The target was thioredoxin from Psittacicella: MSNFVHELKDAEFNEKVTNKDANLGLVLVDFWAHWCGPCLQLAPFVEEVAEKLQGKVTVYKYEVFPEENQEARVLHGVRNIPTILLFKDGVLVDRRVGCLESNNVEELLTFVEKHL

The starting nanobody, numbered sequentially along its chain, was: QVQLQESGGGLVQAGGSLRLSCAASGGTSSIDTMAWFRQAPGKAREFAAGIRVIDGRTDYEDSVKGRFTISRDNAKNTMYLQMNSLKPEDTAVYYCAATRLFLLDELDSEEEYDYWGKGTQVTVSS

Computed backbone of the complex, before any changes:
Amino acid sequence: MSNFVHELKDAEFNEKVTNKDANLGLVLVDFWAHWCGPCLQLAPFVEEVAEKLQGKVTVYKYEVFPEENQEARVLHGVRNIPTILLFKDGVLVDRRVGCLESNNVEELLTFVEKHL
Amino acid sequence: QVQLQESGGGLVQAGGSLRLSCAASGGTSSIDTMAWFRQAPGKAREFAAGIRVIDGRTDYEDSVKGRFTISRDNAKNTMYLQMNSLKPEDTAVYYCAATRLFLLDELDSEEEYDYWGKGTQVTVSS
Repeated sequence: MSNFVHELKDAEFNEKVTNKDANLGLVLVDFWAHWCGPCLQLAPFVEEVAEKLQGKVTVYKYEVFPEENQEARVLHGVRNIPTILLFKDGVLVDRRVGCLESNNVEELLTFVEKHL
Repeated sequence: QVQLQESGGGLVQAGGSLRLSCAASGGTSSIDTMAWFRQAPGKAREFAAGIRVIDGRTDYEDSVKGRFTISRDNAKNTMYLQMNSLKPEDTAVYYCAATRLFLLDELDSEEEYDYWGKGTQVTVSS
């Protein structure tokens, strides 16, 4: 169980990610699935970023299911996984598609830090 | 890096059959989806058929549905396109394509494919 990356479902997406009146700051959403090999390769790096930037970014993982938990990914144009979206105060400000090169968390850190 | 090599193209009479092959090499364990695209003379390249490795889902362009069958031999890292009841309008260069992304909706978006073969010519005479 991750202490730094939290599960996210459609029902809570507005409250936790897109509500512009909630002073949400920088929020990272990792769109993934259990059966997605590249998603599983990315997961440790997302966890590392969440830990290193604790207090500066809120990190969620959004598990895509074919018959449920798809509304937010469709609304925000997520057509493939792994995909990372960054929201700042409820507004989508960046996206990143695909896994990282092996053992290089710095690419993901840089991606997030440019929005702090 | 992934390399894709097509084979099996050629000249065939209308109503005939051909089987295309696409052999993948170089870092293939991360490939999730493969597809065939085709480009007829003077036209844009378009999707023909795709197959998702992990669950075997297949998609077909409407004009080839029922005539073409896409399949994959995981042990050989080879994708096949069995083309039956060929028509002159099937004449095109056929390209093998692959991606490491998991495509959630349609398999037919050309921009999602990172690796491409050089193509093989299929010519269907009347």

All structures and outcomes here were computed, with a prediction rather than an assay deciding each comparison.

S to L at position 30 and D to Q at position 32, versus the starting nanobody: predicted binding was far stronger. Neither CDR1 residue had kept steady contact with the target, whereas both replacements rested against its P38. Covering that nonpolar proline ring probably helped, though neither swap could be credited alone. This mutant became the running best.

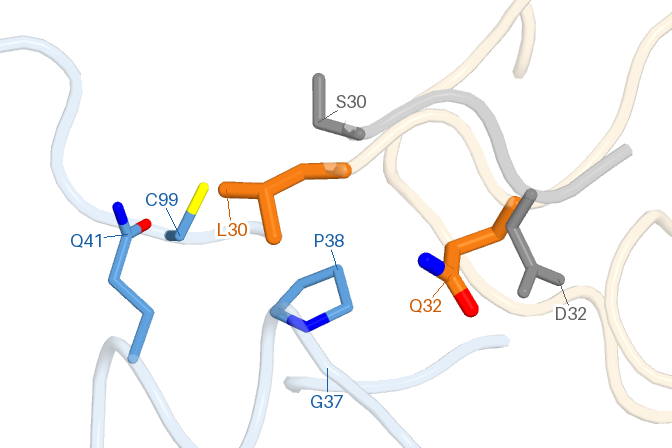
The swaps S to L at 30 and D to Q at 32 near target G37, P38 and Q41, with old side chains gray, new ones orange and target residues blue. Throughout, dashed lines are the polar contacts of just the one model drawn; the text counts only contacts that most of the models share.

Following L to N at position 104 and D to N at position 105, the modelled complex was far less stable, and both swaps were dropped. In the binder's CDR3, L104 had nestled among target V64, R73, R79, N80 and I81, with a backbone hydrogen bond to R79, while D105 had formed a salt bridge with R73. Asparagine offers neither leucine's greasy surface nor aspartate's charge. That was a plausible cause, but the mutant could not be placed reliably on the target.

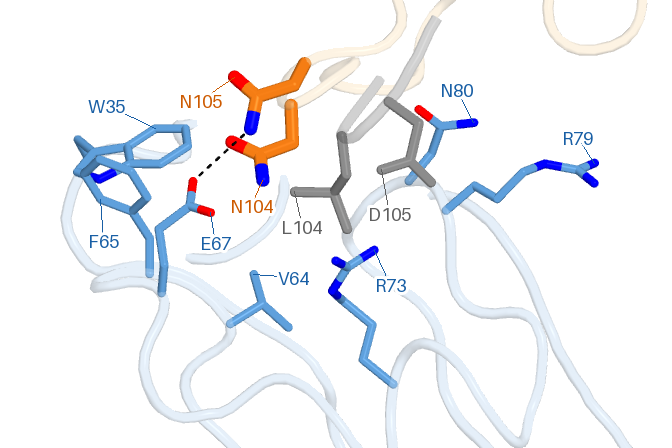
The swaps L to N at 104 and D to N at 105, with target V64, R73, R79 and N80.

Given D to L at position 105 and Y to F at position 115, the nanobody was expected to bind far worse, so the running best stood. Its L105 lay against target R79, but the salt bridge to R73 vanished, and binder L104 lost R73 while gaining target P66. Further along CDR3, F115 lacked the tyrosine's faint contact with target E101. New nonpolar contacts apparently did not replace the charge pair.

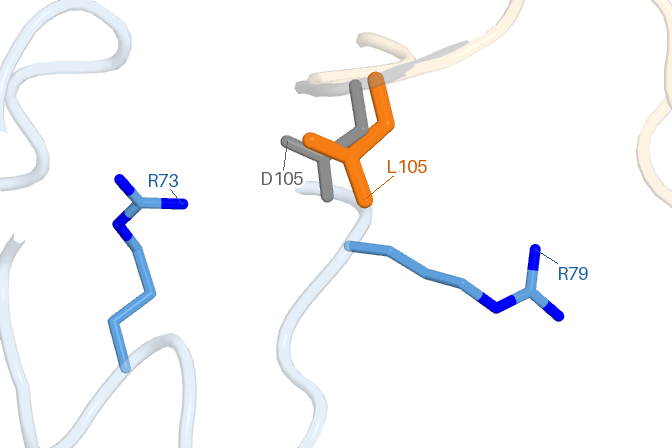
The swap D to L at 105, with target R73 and R79.

D to E at position 105 and S to P at position 109, versus the running best: predicted binding was weaker, and neither was kept. The longer acid still paired with target R73 and also leaned on R79, while binder L103 gained contact with target N80. Proline, like serine, only grazed R79. These contacts did not explain the decline.

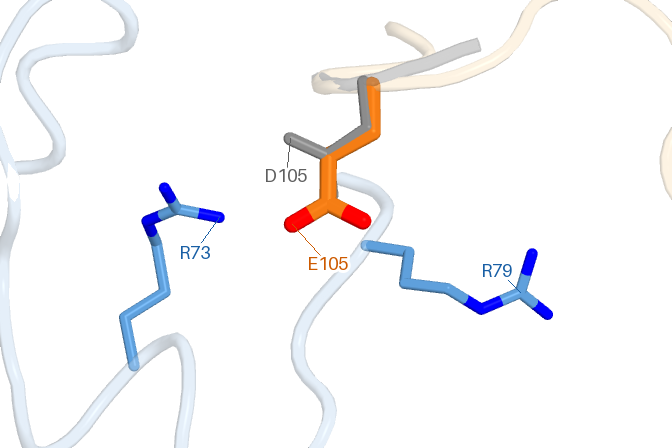
The swap D to E at 105, with target R73 and R79.

After L to E at position 104 and D to Q at position 105, the complex was predicted to be far less stable, and the mutant was discarded. No trustworthy bound arrangement emerged. Putting a charge in leucine's close-packed site would probably be costly, and neutral glutamine could not preserve the salt bridge to target R73.

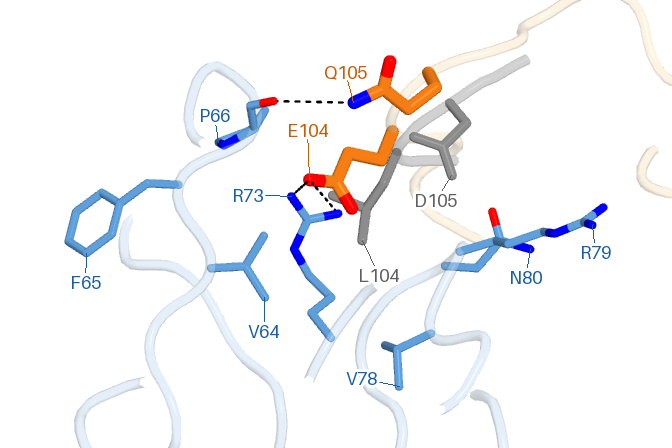
The swaps L to E at 104 and D to Q at 105, with target V64, R73, R79 and N80.

With R to K at position 100 and S to T at position 109, the nanobody was expected to bind better, and both CDR3 swaps joined the running best. Lysine preserved arginine's salt bridge to target E101 and also packed against that residue, while threonine still only brushed target R79. The slimmer lysine may have fitted the acid more closely, although its effect was not isolated.

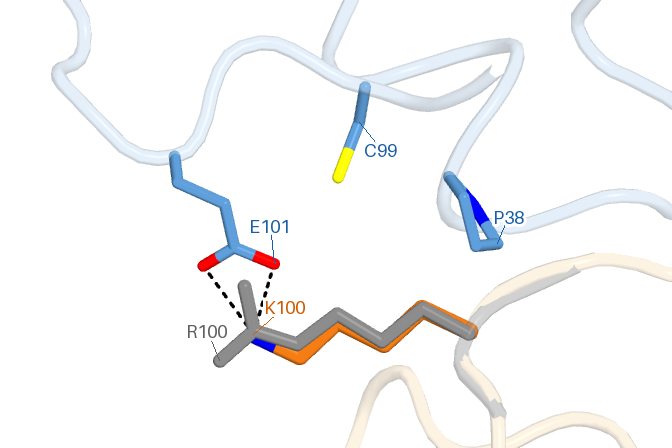
The swap R to K at 100, with target P38, C99 and E101.

K to H at position 100 and D to K at position 105, versus the running best: computed binding was far weaker. The salt bridges to target E101 and R73 disappeared, leaving the histidine skimming target P38 and the new lysine skimming R79. Binder L104 also lost R73, and binder Y115 lost a hydrogen bond it had been making to E101. Histidine is mostly neutral and lysine repels arginine, so poorer charge matching was the likely cause. Neither swap was retained.

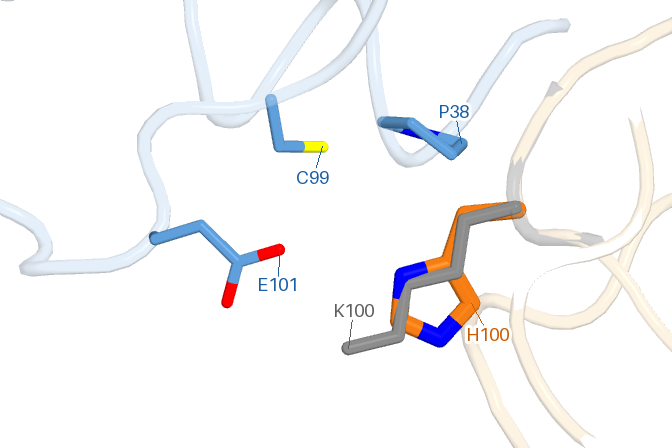
The swap K to H at 100, with target P38, C99 and E101.

Following I to F at position 54 and L to T at position 101, the modelled complex was far less stable, and the running best was unchanged. In CDR2, isoleucine had rested on target W35, which phenylalanine hardly met. In CDR3, leucine had spanned target N80 and V97, whereas the shorter threonine kept N80, adding a hydrogen bond, but lost V97. Binder E112 gained a salt bridge to target R79, while binder L30 lost a contact with target G37. The polar gains seemingly did not repay the lost packing.

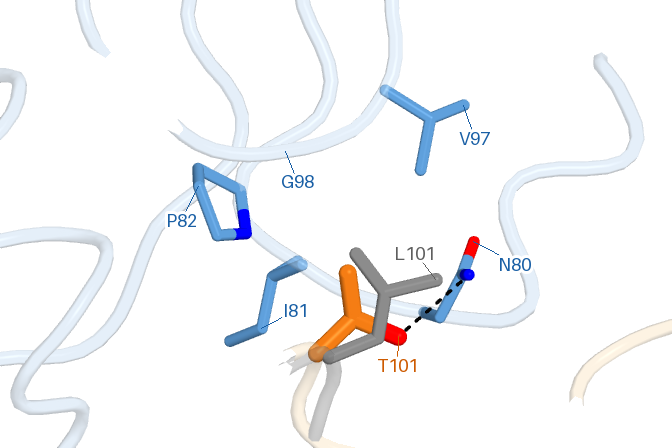
The swap L to T at 101, with target N80, I81 and V97.

Given T to A at position 33 and I to P at position 54, the nanobody was predicted to bind better, and this mutant became the running best. Position 33, in CDR1, had no lasting target contact before or after, and proline gave up isoleucine's contact with target W35. That contact was evidently dispensable. Contacts at these positions did not explain the gain, though a change in loop shape was one possibility.

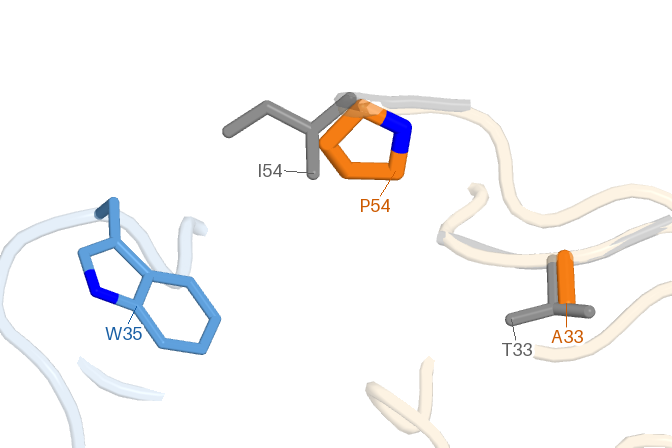
The swaps I to P at 54 and T to A at 33, with target W35.

L to V at position 104 and D to S at position 105, versus the running best: predicted binding was far weaker, and both were set aside. Valine kept the backbone hydrogen bond to target R79 but no longer reached V64. Serine lost the salt bridge to target R73 and merely brushed R79. Binder F102 gained target F65, but the bonds from binder K100 and Y115 to target E101 were lost, suggesting that the disturbance spread along CDR3.

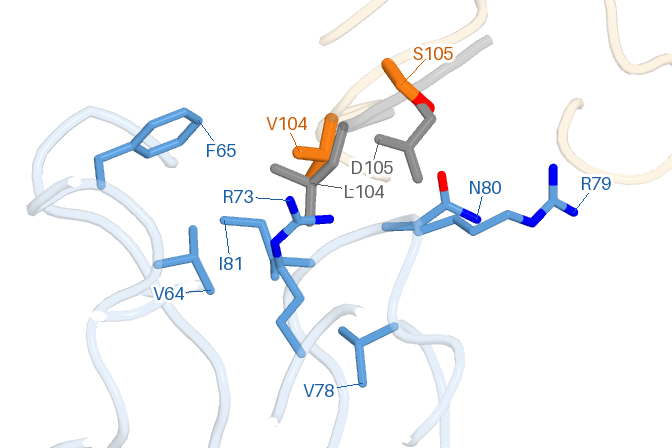
The swaps L to V at 104 and D to S at 105, with target V64, R73, R79 and I81.

After L to V at position 30 and T to P at position 109, the computed complex was far less stable, so neither swap went forward. Leucine had covered target G37 and P38, whereas the shorter valine only grazed P38 and Q41. Binder T109 had by now acquired a hydrogen bond to target R79, which proline, lacking a hydroxyl, did not reproduce. The binder's salt bridge and hydrogen bond to target E101 also went. Either swap could have been responsible.

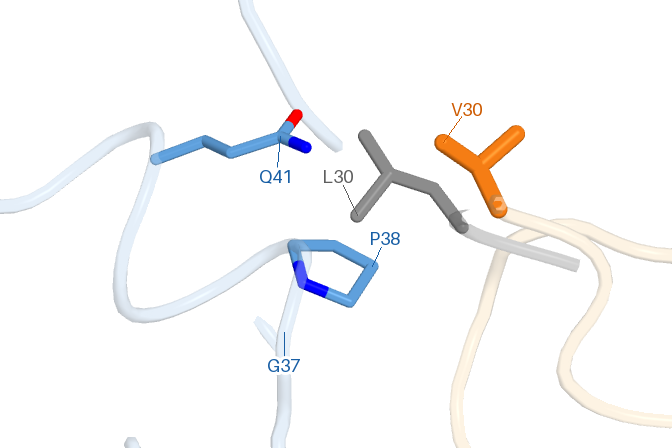
The swap L to V at 30, with target G37, P38 and Q41.

With L to N at position 101 and E to V at position 112, the nanobody was expected to bind far worse, and the mutant was dropped. Asparagine made only glancing contacts where leucine had lain against target N80 and V97. In CDR3, E112 had offered a salt bridge to target R79 and a hydrogen bond to N80, neither of which valine's side chain could supply. Binder L104 also lost N80, and T109 its bond to R79, so the hold on this target loop appeared to loosen broadly.

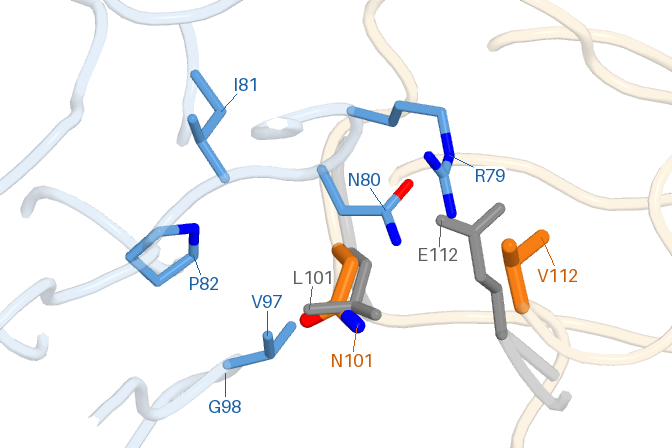
The swaps L to N at 101 and E to V at 112, with target R79, N80 and V97.

L to V at position 104 and Y to V at position 115, versus the running best: modelled binding was far weaker, and neither was adopted. Binder V104 exchanged target V64 for F65, while V115 lost the tyrosine's hydrogen bond to target E101. Binder F102 gained target C36, but binder K100 lost its salt bridge and T109 its hydrogen bond. Valine may have been too short at both sites.

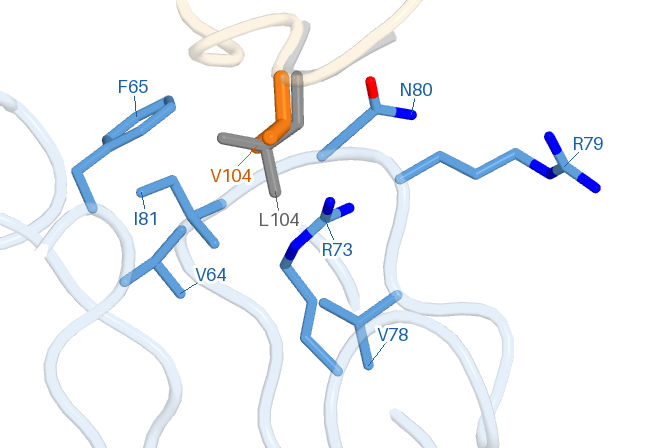
The swap L to V at 104, with target V64, F65, R73 and R79.

Following L to K at position 30 and L to I at position 104, the predicted complex was far less stable, leaving the running best in place. Isoleucine kept leucine's contacts and added target F65 and V78, and binder F102 also reached F65. Lysine, however, left target G37 and P38, and the bonds from binder K100, T109 and Y115 disappeared. A charged residue probably suited that nonpolar patch poorly, though isoleucine could not be cleared of blame.

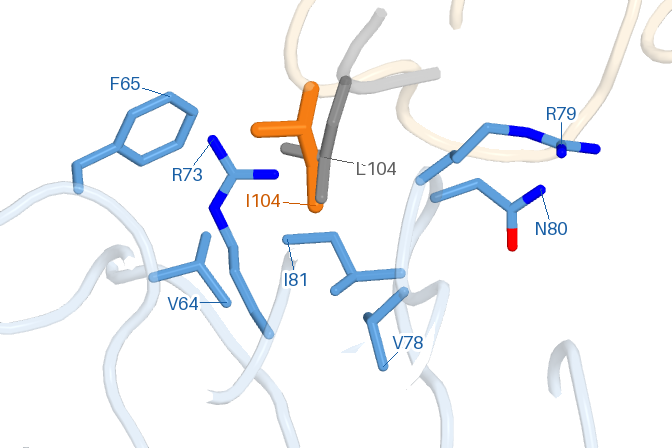
The swap L to I at 104, with target V64, F65, V78 and R79.

Given L to S at position 30 and L to F at position 104, the nanobody was predicted to bind far worse, and the swaps were discarded. Its position on the target was too uncertain to reveal new contacts. Serine was plausibly too small and polar to cover target G37 and P38, and phenylalanine may have crowded the site beside target V64.

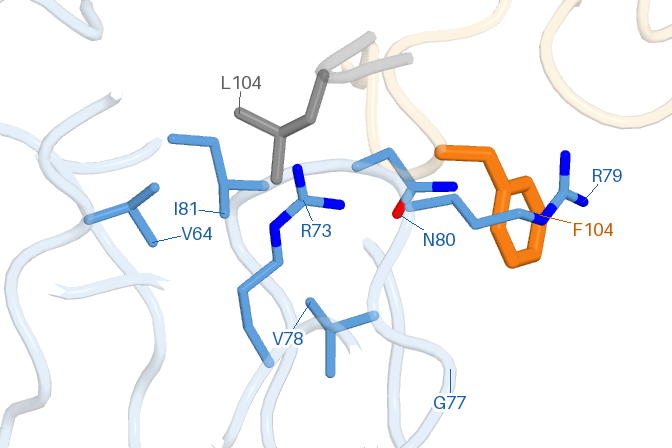
The swap L to F at 104, laid onto the earlier design's pose, with target V64, R73, R79 and I81.

The best design overall, predicted to bind far better than the start, carried L30, Q32, A33, P54, K100 and T109: QVQLQESGGGLVQAGGSLRLSCAASGGTSLIQAMAWFRQAPGKAREFAAGIRVPDGRTDYEDSVKGRFTISRDNAKNTMYLQMNSLKPEDTAVYYCAATKLFLLDELDTEEEYDYWGKGTQVTVSS

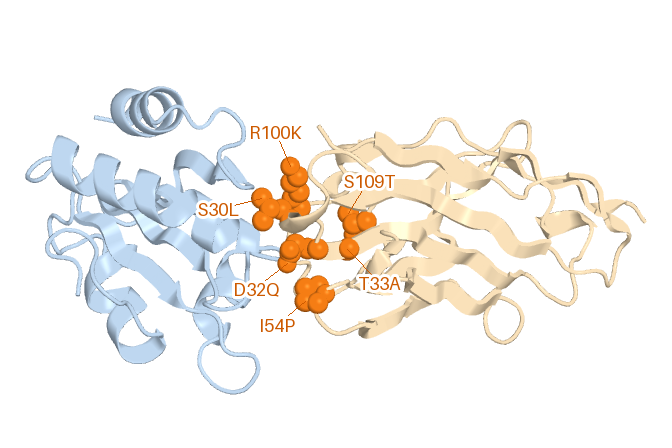
The whole final complex, with the target pale blue, the binder pale orange and side chains that differ from the start as orange spheres.

The predictions favored a binder with a nonpolar CDR3 core: L101 against target N80 and V97, F102 against W35 and I81, and L104 among V64, R73 and the R79 to I81 stretch. Backbone-to-backbone hydrogen bonds tied F102, which was never varied, to target I81 and L104 to target R79. Around that core they favored matched charges, with aspartate at 105 facing target R73, lysine at 100 facing E101, and glutamate at 112 reaching R79 and N80. Threonine at 109 and tyrosine at 115 added hydrogen bonds to target R79 and E101, respectively. In CDR1, leucine at 30 and glutamine at 32 covered target P38.

The predictions disfavored mutants that removed the acid at binder position 105 or 112, put polar residues at 101, introduced proline at 109, or replaced Y115, L30 or L104, even with similar side chains. Because swaps always came in pairs, each single-position preference remained an inference.